Fitting a small helical binder to a partly greasy, partly charged surface

How does a small protein hold on to a surface that mixes oily and charged groups? It has to cover the nonpolar patches while giving any polar group it buries a partner as good as the water it displaces. Our target, a polysaccharide biosynthesis domain-containing protein from Protostomia, poses this problem along a helix and the loop that follows it, where leucines and a valine lie among lysine and arginine side chains.

The target sequence is: MENSSNLPDLDLDNRPESNATVPSTSAEDYINDPILEEQWAMKAFQHAETYFNLLCAVDPKQLRLSRHDDKIYSRFRELFPDFKIDVLDENQIKSNEGKQLWRPFCEEFRDLIEDYNYGTLVRTDSKGEYTNENTFLVVRIQFYAIEIARNREGYNDSIRHLYGPKKL

The starting design, a 73-residue minibinder, is: MSIIIEILEDQIEFLREIIIVNPEFLDDDMRKWVGQVVEQVLKLIKDHGMTPEDQSELYDKAFKVLNQYLEEQ

Structure prediction before any mutation:
Amino acid sequence: MENSSNLPDLDLDNRPESNATVPSTSAEDYINDPILEEQWAMKAFQHAETYFNLLCAVDPKQLRLSRHDDKIYSRFRELFPDFKIDVLDENQIKSNEGKQLWRPFCEEFRDLIEDYNYGTLVRTDSKGEYTNENTFLVVRIQFYAIEIARNREGYNDSIRHLYGPKKL
Amino acid sequence: MSIIIEILEDQIEFLREIIIVNPEFLDDDMRKWVGQVVEQVLKLIKDHGMTPEDQSELYDKAFKVLNQYLEEQ
Repeated sequence: MENSSNLPDLDLDNRPESNATVPSTSAEDYINDPILEEQWAMKAFQHAETYFNLLCAVDPKQLRLSRHDDKIYSRFRELFPDFKIDVLDENQIKSNEGKQLWRPFCEEFRDLIEDYNYGTLVRTDSKGEYTNENTFLVVRIQFYAIEIARNREGYNDSIRHLYGPKKL
Repeated sequence: MSIIIEILEDQIEFLREIIIVNPEFLDDDMRKWVGQVVEQVLKLIKDHGMTPEDQSELYDKAFKVLNQYLEEQ
């Protein structure tokens, strides 16, 4: 029985046809390799914990996440002017239709963001923590677009108050 | 072991990126967060049975990031 923990489909247009260096091993073998999926999940969880601790520590409105934040944000809102980021609809990202809509955006950044397609966790509800019920996997450039917008548009403002160090 | 090294390198790179892109963000809370990440990295290096070569390389990377932060302040 195959490992059904293929939670995030990381095959946004960047699925490596470049597996040509190991043509006897199909791309499906890499994608369905439970060790590789576990390694991506472990890295993604650690990244999410470190990022959430940052949101607990600082005021997010002036926080920059990358060298390209302004371009990422402006292109995100140009292509997705009404995309809801307070509470994400996972289907708008991970469905076949969602993937097709996001593909031009993600490809625009493949040469600017080295890790643009790395598996990365986002919170579904911006008011919540990284719990199993409030988390799903996207690619790194989608994380940047969503979290930069959440920081600039005020949706992360409550995190420090709700989950940061208590003040008496 | 290899996955622990990759996690540590990802942590160090994330720390470096945040420091570089927020040079004016000098409040005590950001400094605390930086210290927290460095302590997590050092603890993971100490707690896992890495070769001396891997430990030295990771220490050098973390120290380089910290020095860049101090110089940009």

Every structure and binding effect here is computed, and none is measured. Each step makes one or more swaps in the binder and is compared with the reference, the best design so far.

Does Q11S+I18V+Q36I hurt predicted binding? The binder's Gln11 rests on the target's Gln46 and hydrogen-bonds to Thr50, its Ile18 sits against Leu54 and Leu65, and its Gln36 grazes Asn53. Yes, it hurts badly. Ser11 hardly reaches its partners, Val18 keeps only Leu54, and Ile36 finds no lasting contact. Shorter side chains probably leave gaps, though we cannot blame any one swap.

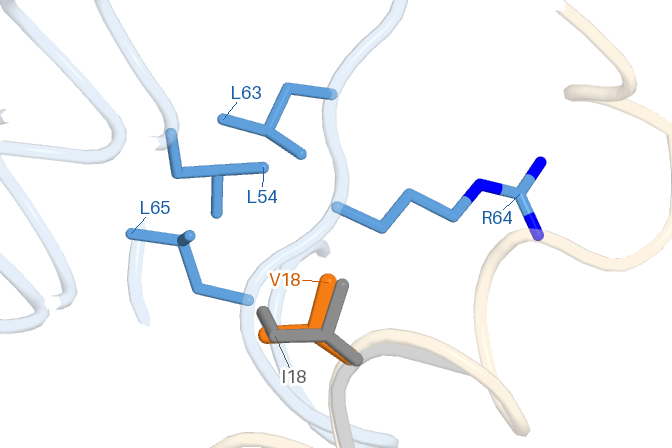
I18V beside the target's Leu54 and Leu65, with the old side chain gray, the new one orange and target residues blue. These views use one predicted model apiece and draw its polar contacts as dashes; the text counts only contacts that most of the models share.

Is predicted binding lower or higher after N22L? The binder's Asn22, in a loop, lies against the target's Arg64 and hydrogen-bonds to its backbone. Much lower. The variant has no reliable placement on the target. Leucine is similar in size but cannot make that hydrogen bond, which suggests that the amide helps fasten loop to loop.

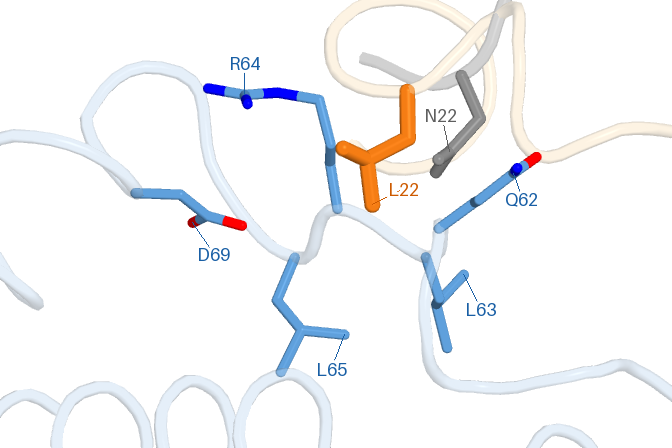
N22L near the target's Leu63, Arg64 and Leu65, with the variant laid onto the earlier pose.

Is the interaction likely to be reinforced by D29H? The binder's Asp29, on its second helix, forms a salt bridge with the target's Arg160. No, it is likely undermined. His29 only brushes Ala57 and Val58, and the binder's Trp33 loses its hydrogen bond to the backbone of the target's Thr50. The lost charge may matter, or the bulkier ring may unsettle the helix.

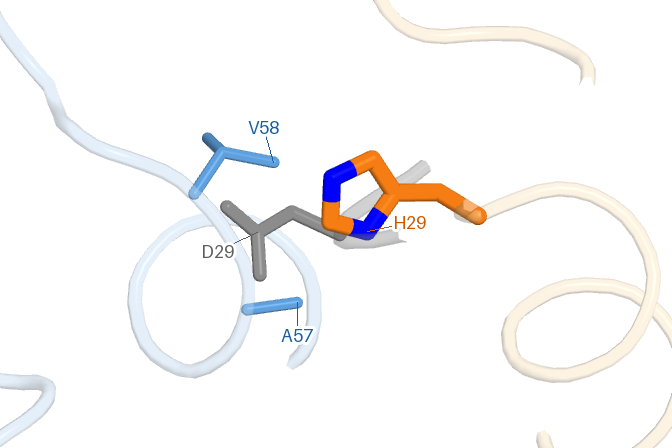
D29H beside the target's Ala57 and Val58, with the old binder laid onto the new pose.

If we introduced W33M, should we expect the binder to improve? Besides that backbone hydrogen bond, the binder's Trp33 covers the target's Thr50, Asn53 and Leu54. No, expect a steep decline. No trustworthy binding arrangement emerges. Methionine is greasy too, but it lacks the broad ring and the NH donor that this spot seems to need.

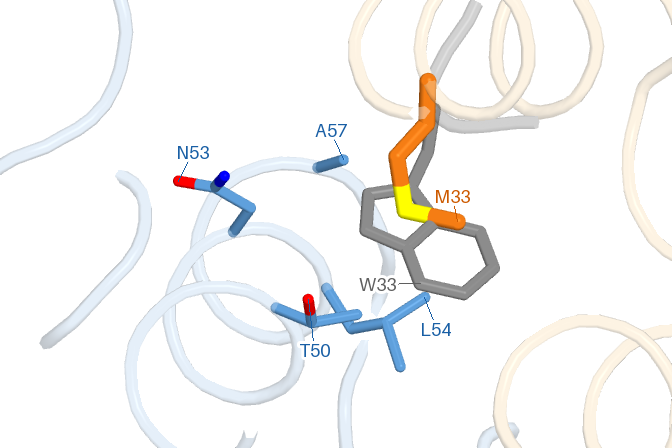
W33M with the target's Thr50, Asn53, Leu54 and Ala57.

Would I7Y+E17W+D29T be a stronger or a weaker candidate? The binder's Ile7 nestles against the target's Met42, Lys43 and Gln46, while its Glu17 and Asp29 pair with Arg67 and Arg160. Far weaker, the prediction says, and its position on the target becomes uncertain. Two large rings arrive as two acids leave, so crowding and lost charge are both plausible causes.

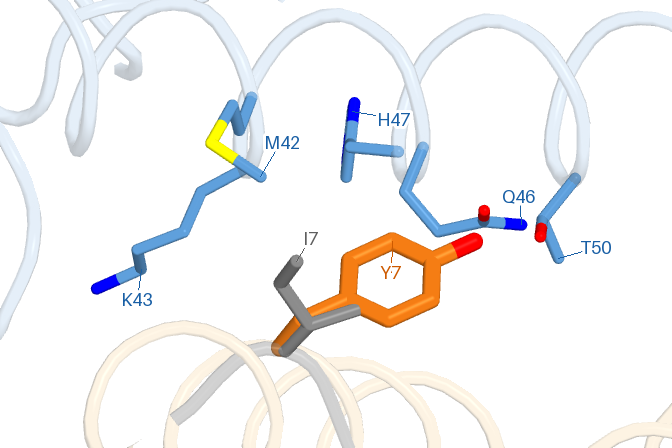
I7Y near the target's Met42, Lys43 and Gln46, with the variant laid onto the earlier pose.

Does I7Q+Q11L+V21Y hurt modelled binding? The binder's Ile7 and Gln11 both meet the target's helix around Gln46, and its Val21 lies on the loop at Arg64, Ser66 and Arg67. Yes, severely. The variant cannot be placed with confidence. A greasy contact turns polar, a hydrogen-bonding group turns greasy and a small side chain grows, and any of these could spoil the fit.

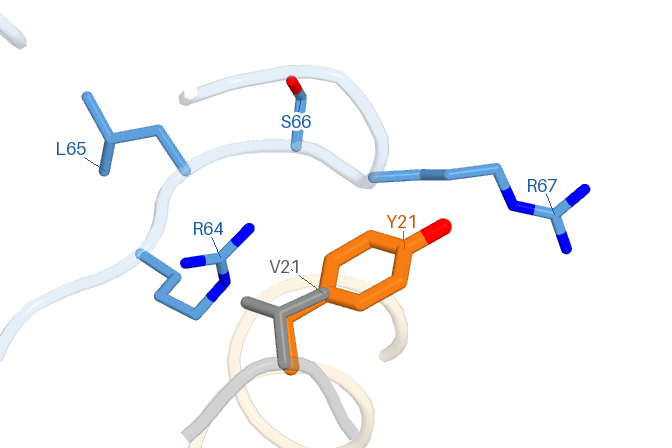
V21Y beside the target's Arg64, Leu65, Ser66 and Arg67.

Is computed binding lower or higher after E17Q+I18R+Q40P? The binder's Glu17 pairs with the target's Arg67, its Ile18 touches Leu54 and Leu65, and its Gln40 skims Gln46, Thr50 and Asn53. Far lower, with no dependable model of the complex. Each swap is suspect: one removes an acid, one pushes a charge against leucines, and one puts proline in a helix.

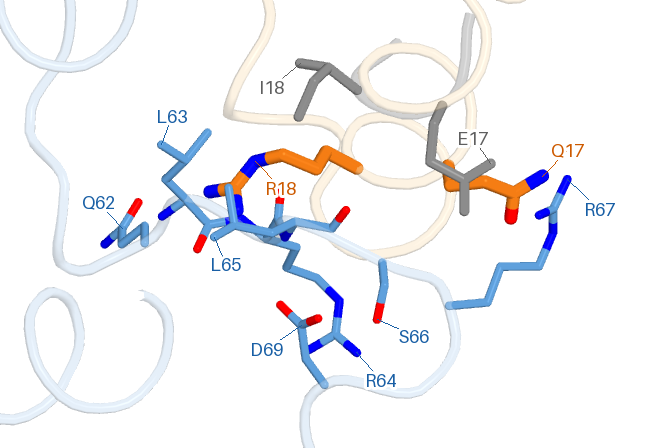
I18R and E17Q near the target's Leu65, Ser66 and Arg67, with the variant laid onto the earlier pose.

Is the interaction likely to be reinforced by M50L? The binder's Met50 sits in a loop and has no regular contact with the target. Yes, it is predicted to be greatly reinforced, and this variant becomes the reference. Leu50 stays off the interface too. Elsewhere, the binder's Asp10 gains a salt bridge with the target's Arg140 while nearing the like-charged Asp115, Glu17 settles against Ser66, and Asp29 loses its bridge to Arg160. The effect appears indirect, perhaps through the binder's own packing.

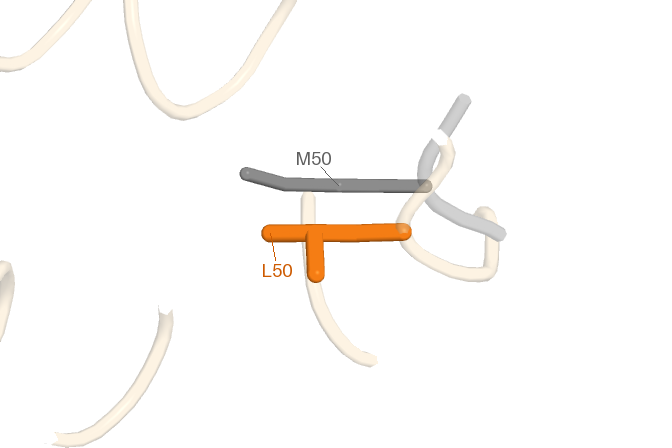
M50L, with no target residue close enough to be drawn.

If we introduced I20E, should we expect improvement? The binder's Ile20, on the first helix, only grazes the target's Arg67. No, expect no meaningful change, so the reference stays. Glu20 makes a salt bridge with Arg67, but the binder's Glu17 loses a hydrogen bond to that arginine's backbone, and Asp10 loses its bridge to Arg140. Gains and losses may simply cancel.

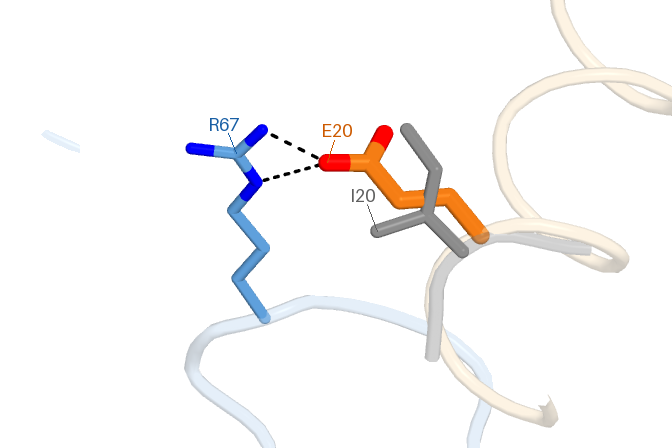
I20E beside the target's Arg67.

Would E6D+I20S+D29S be a stronger or a weaker candidate? The binder's Glu6 forms a salt bridge with the target's Lys43, its Ile20 brushes Arg67, and its Asp29 now only skims Ala57, Val58 and Arg160. Neither; it is predicted to be about equivalent, and the swaps are not kept. Asp6 scarcely reaches Lys43, Ser20 has no lasting contact, and Ser29 rests on Ala57. These positions seem to tolerate smaller side chains, at least together and in this reference.

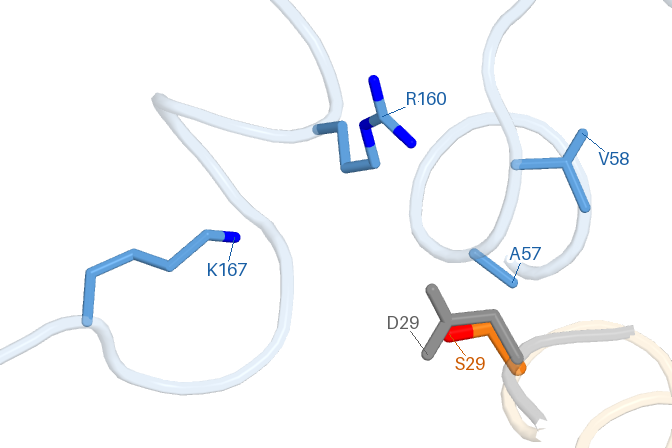
D29S with the target's Ala57, Val58, Arg160 and Lys167.

Does E17Q+M30L+L42K hurt predicted binding? The binder's Glu17 leans on the target's Ser66 and holds Arg67 by both side chain and backbone, its Met30 covers Leu54 and Val58, and its Leu42 is off the interface. Yes, considerably. The binder shifts, Gln17 hydrogen-bonds instead to the target's Tyr144 and the backbone of Leu65, and Leu30 makes only slight contact. The new bonds apparently cannot repay the lost charge pair and packing, though Lys42 may also disturb the fold.

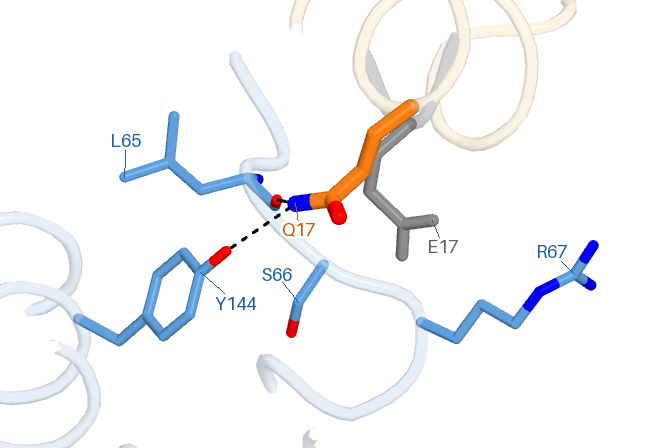
E17Q with the target's Leu65, Ser66, Arg67 and Tyr144.

Is predicted binding lower or higher after E6K+N22E+Q40K? The binder's Glu6 pairs with the target's Lys43, its Asn22 holds the backbone of Arg64, and its Gln40 lightly meets Gln46, Glu49 and Thr50. Much lower, and no convincing complex forms. Lys6 could repel the target's Lys43, and Glu22, like leucine earlier, has no side-chain donor to offer the backbone. We cannot separate these effects from that of Lys40.

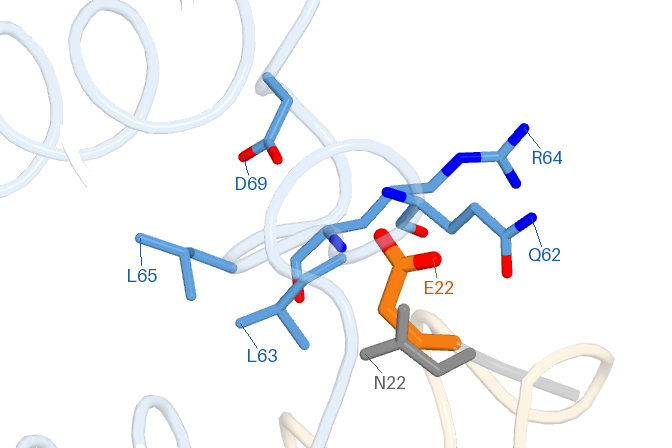
N22E near the target's Leu63, Arg64 and Leu65, with the variant laid onto the earlier pose.

Is the interaction likely to be reinforced by M1L+D10E+E24D? The binder's Asp10 lies on the target's Lys43 and pairs with Arg140 close to Asp115, while its Met1 and Glu24 have no regular partners. No, it is likely undermined, and heavily. Glu10 pairs with Lys43 instead, Leu1 and Asp24 stay clear of the target, and the binder's Glu17 lets go of Ser66 and Arg67. The longer acid may nudge the first helix, but it is not tested alone.

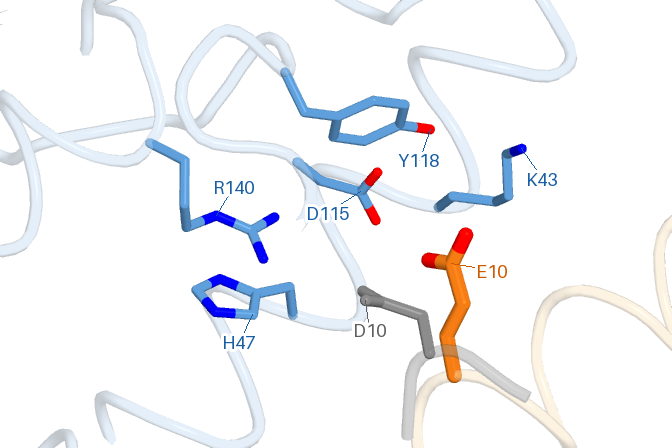
D10E among the target's Lys43, His47, Asp115, Tyr118 and Arg140.

If we introduced V38I+E57L+E71A, should we expect improvement? The binder's Val38 is on the second helix and its Glu57 and Glu71 on the third, none in steady contact with the target. Yes, improvement is expected, and all three swaps join M50L in the new reference. The new side chains also stay off the interface, but the binder's Gln40 gains a hydrogen bond to the target's Gln46. A better supported helix bundle is a possible reason, with no single swap able to claim the credit.

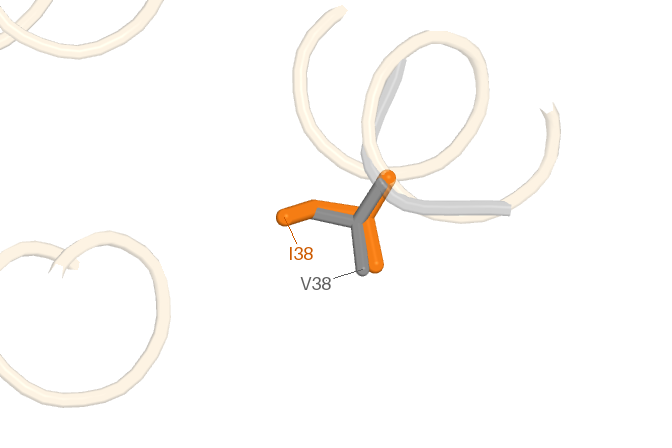
V38I, with no target residue near enough to be drawn.

Would I18M be a stronger or a weaker candidate? The binder's Ile18 sits against the target's Leu54 and Leu65. Weaker, by prediction. Met18 touches both leucines, but the binder's Asp10 trades its bridge with Arg140 for one with Lys43. Together with the valine and arginine variants, this hints that the patch prefers isoleucine's length and branched, nonpolar shape.

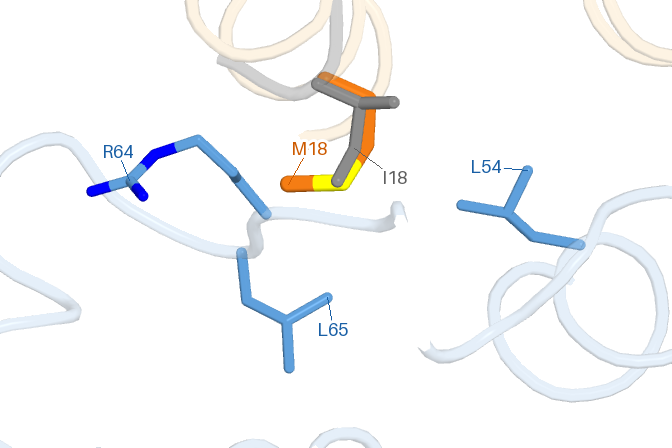
I18M with the target's Leu54, Arg64 and Leu65.

Does Q11K hurt modelled binding? The binder's Gln11 rests on the target's Gln46 and hydrogen-bonds to Thr50. Yes, sharply. Lys11 hydrogen-bonds to both, so the local contacts do not explain the drop, though the binder's Asp10 does lose Lys43 and Arg140. Partly burying a positive charge beside neutral partners may cost more than the new bond returns.

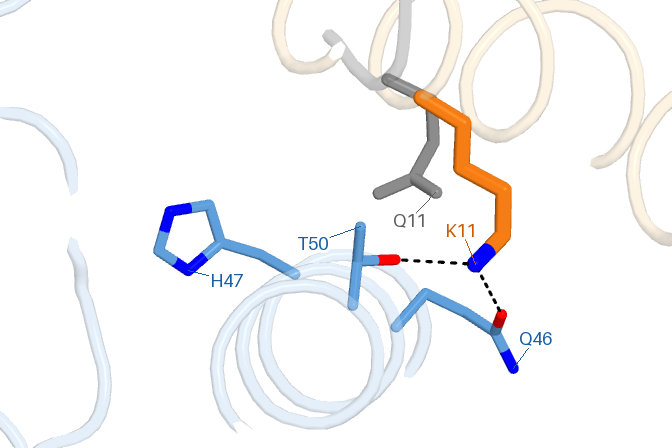
Q11K with the target's Gln46, His47 and Thr50.

Is computed binding lower or higher after E17Q alone? The binder's Glu17 touches the target's Ser66 and holds Arg67 through a salt bridge and a backbone hydrogen bond. Far lower. The binder no longer has a reliable position. Glutamine keeps nearly the same shape, so the negative charge is probably what matters, and its loss may have contributed to the earlier declines involving this position.

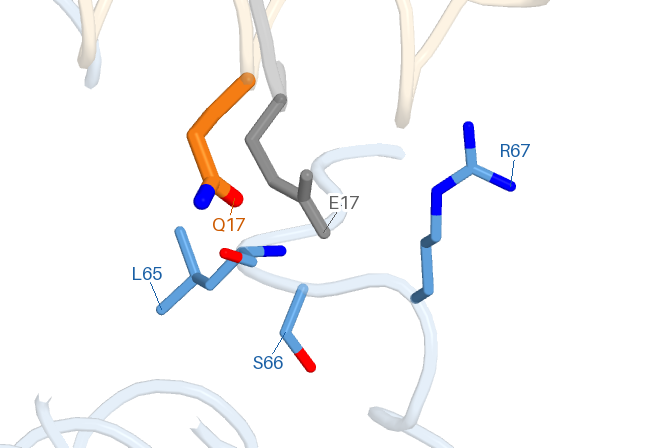
E17Q beside the target's Leu65, Ser66 and Arg67.

Is the interaction likely to be reinforced by I5A+E17Q+F25N? The binder's Ile5 is off the interface, its Glu17 holds the target's Arg67, and its Phe25 covers Val58, Gln62 and Leu63. No, it is likely undermined to a large degree, and the placement is again uncertain. Asn25 would remove nonpolar cover, but E17Q alone already brings a large drop, so we learn little about the other two swaps.

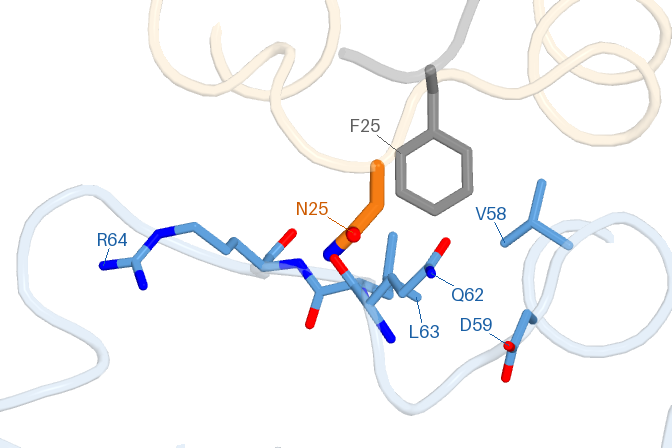
F25N near the target's Val58, Gln62 and Leu63, with the variant laid onto the earlier pose.

The best design overall carries V38I+M50L+E57L+E71A. It is predicted to bind far better than the start, with a confidently modelled interface, although none of its swaps makes steady contact with the target.

Its sequence is: MSIIIEILEDQIEFLREIIIVNPEFLDDDMRKWVGQVIEQVLKLIKDHGLTPEDQSLLYDKAFKVLNQYLAEQ

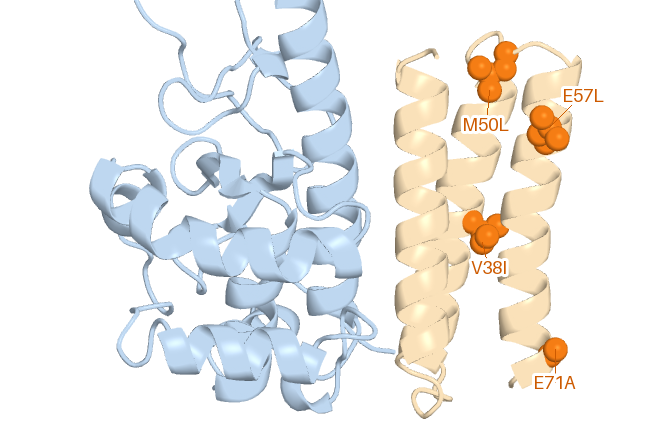
The whole final complex, with the target pale blue, the binder pale orange and the side chains that differ from the start as orange spheres.

So what does this target want from a binder? Single swaps give the clearest answers. The predictions favor an acid at binder position 17 for the target's Arg67, asparagine at 22 for the backbone of Arg64, and tryptophan at 33 over Thr50, Asn53 and Leu54. They also favor a neutral amide at 11 beside Gln46 and Thr50, and isoleucine at 18 against Leu54 and Leu65.

The binder's Ile7, Phe14, Val21, Phe25 and Met30 supply further nonpolar cover, and its Asp10 pairs with the target's Arg140. These look worth keeping, though none is swapped alone and Phe14 is never swapped. Binder positions 6, 20 and 29 seem more forgiving, apart from histidine at 29 and possibly a positive charge at 6.

The predictions argue against neutralizing Glu17, putting lysine at 11, or giving up the hydrogen-bond donors at 22 and 33, and an added polar contact is no guarantee of progress. They favor preserving the binding face and refining the binder behind it, above all with leucine at position 50.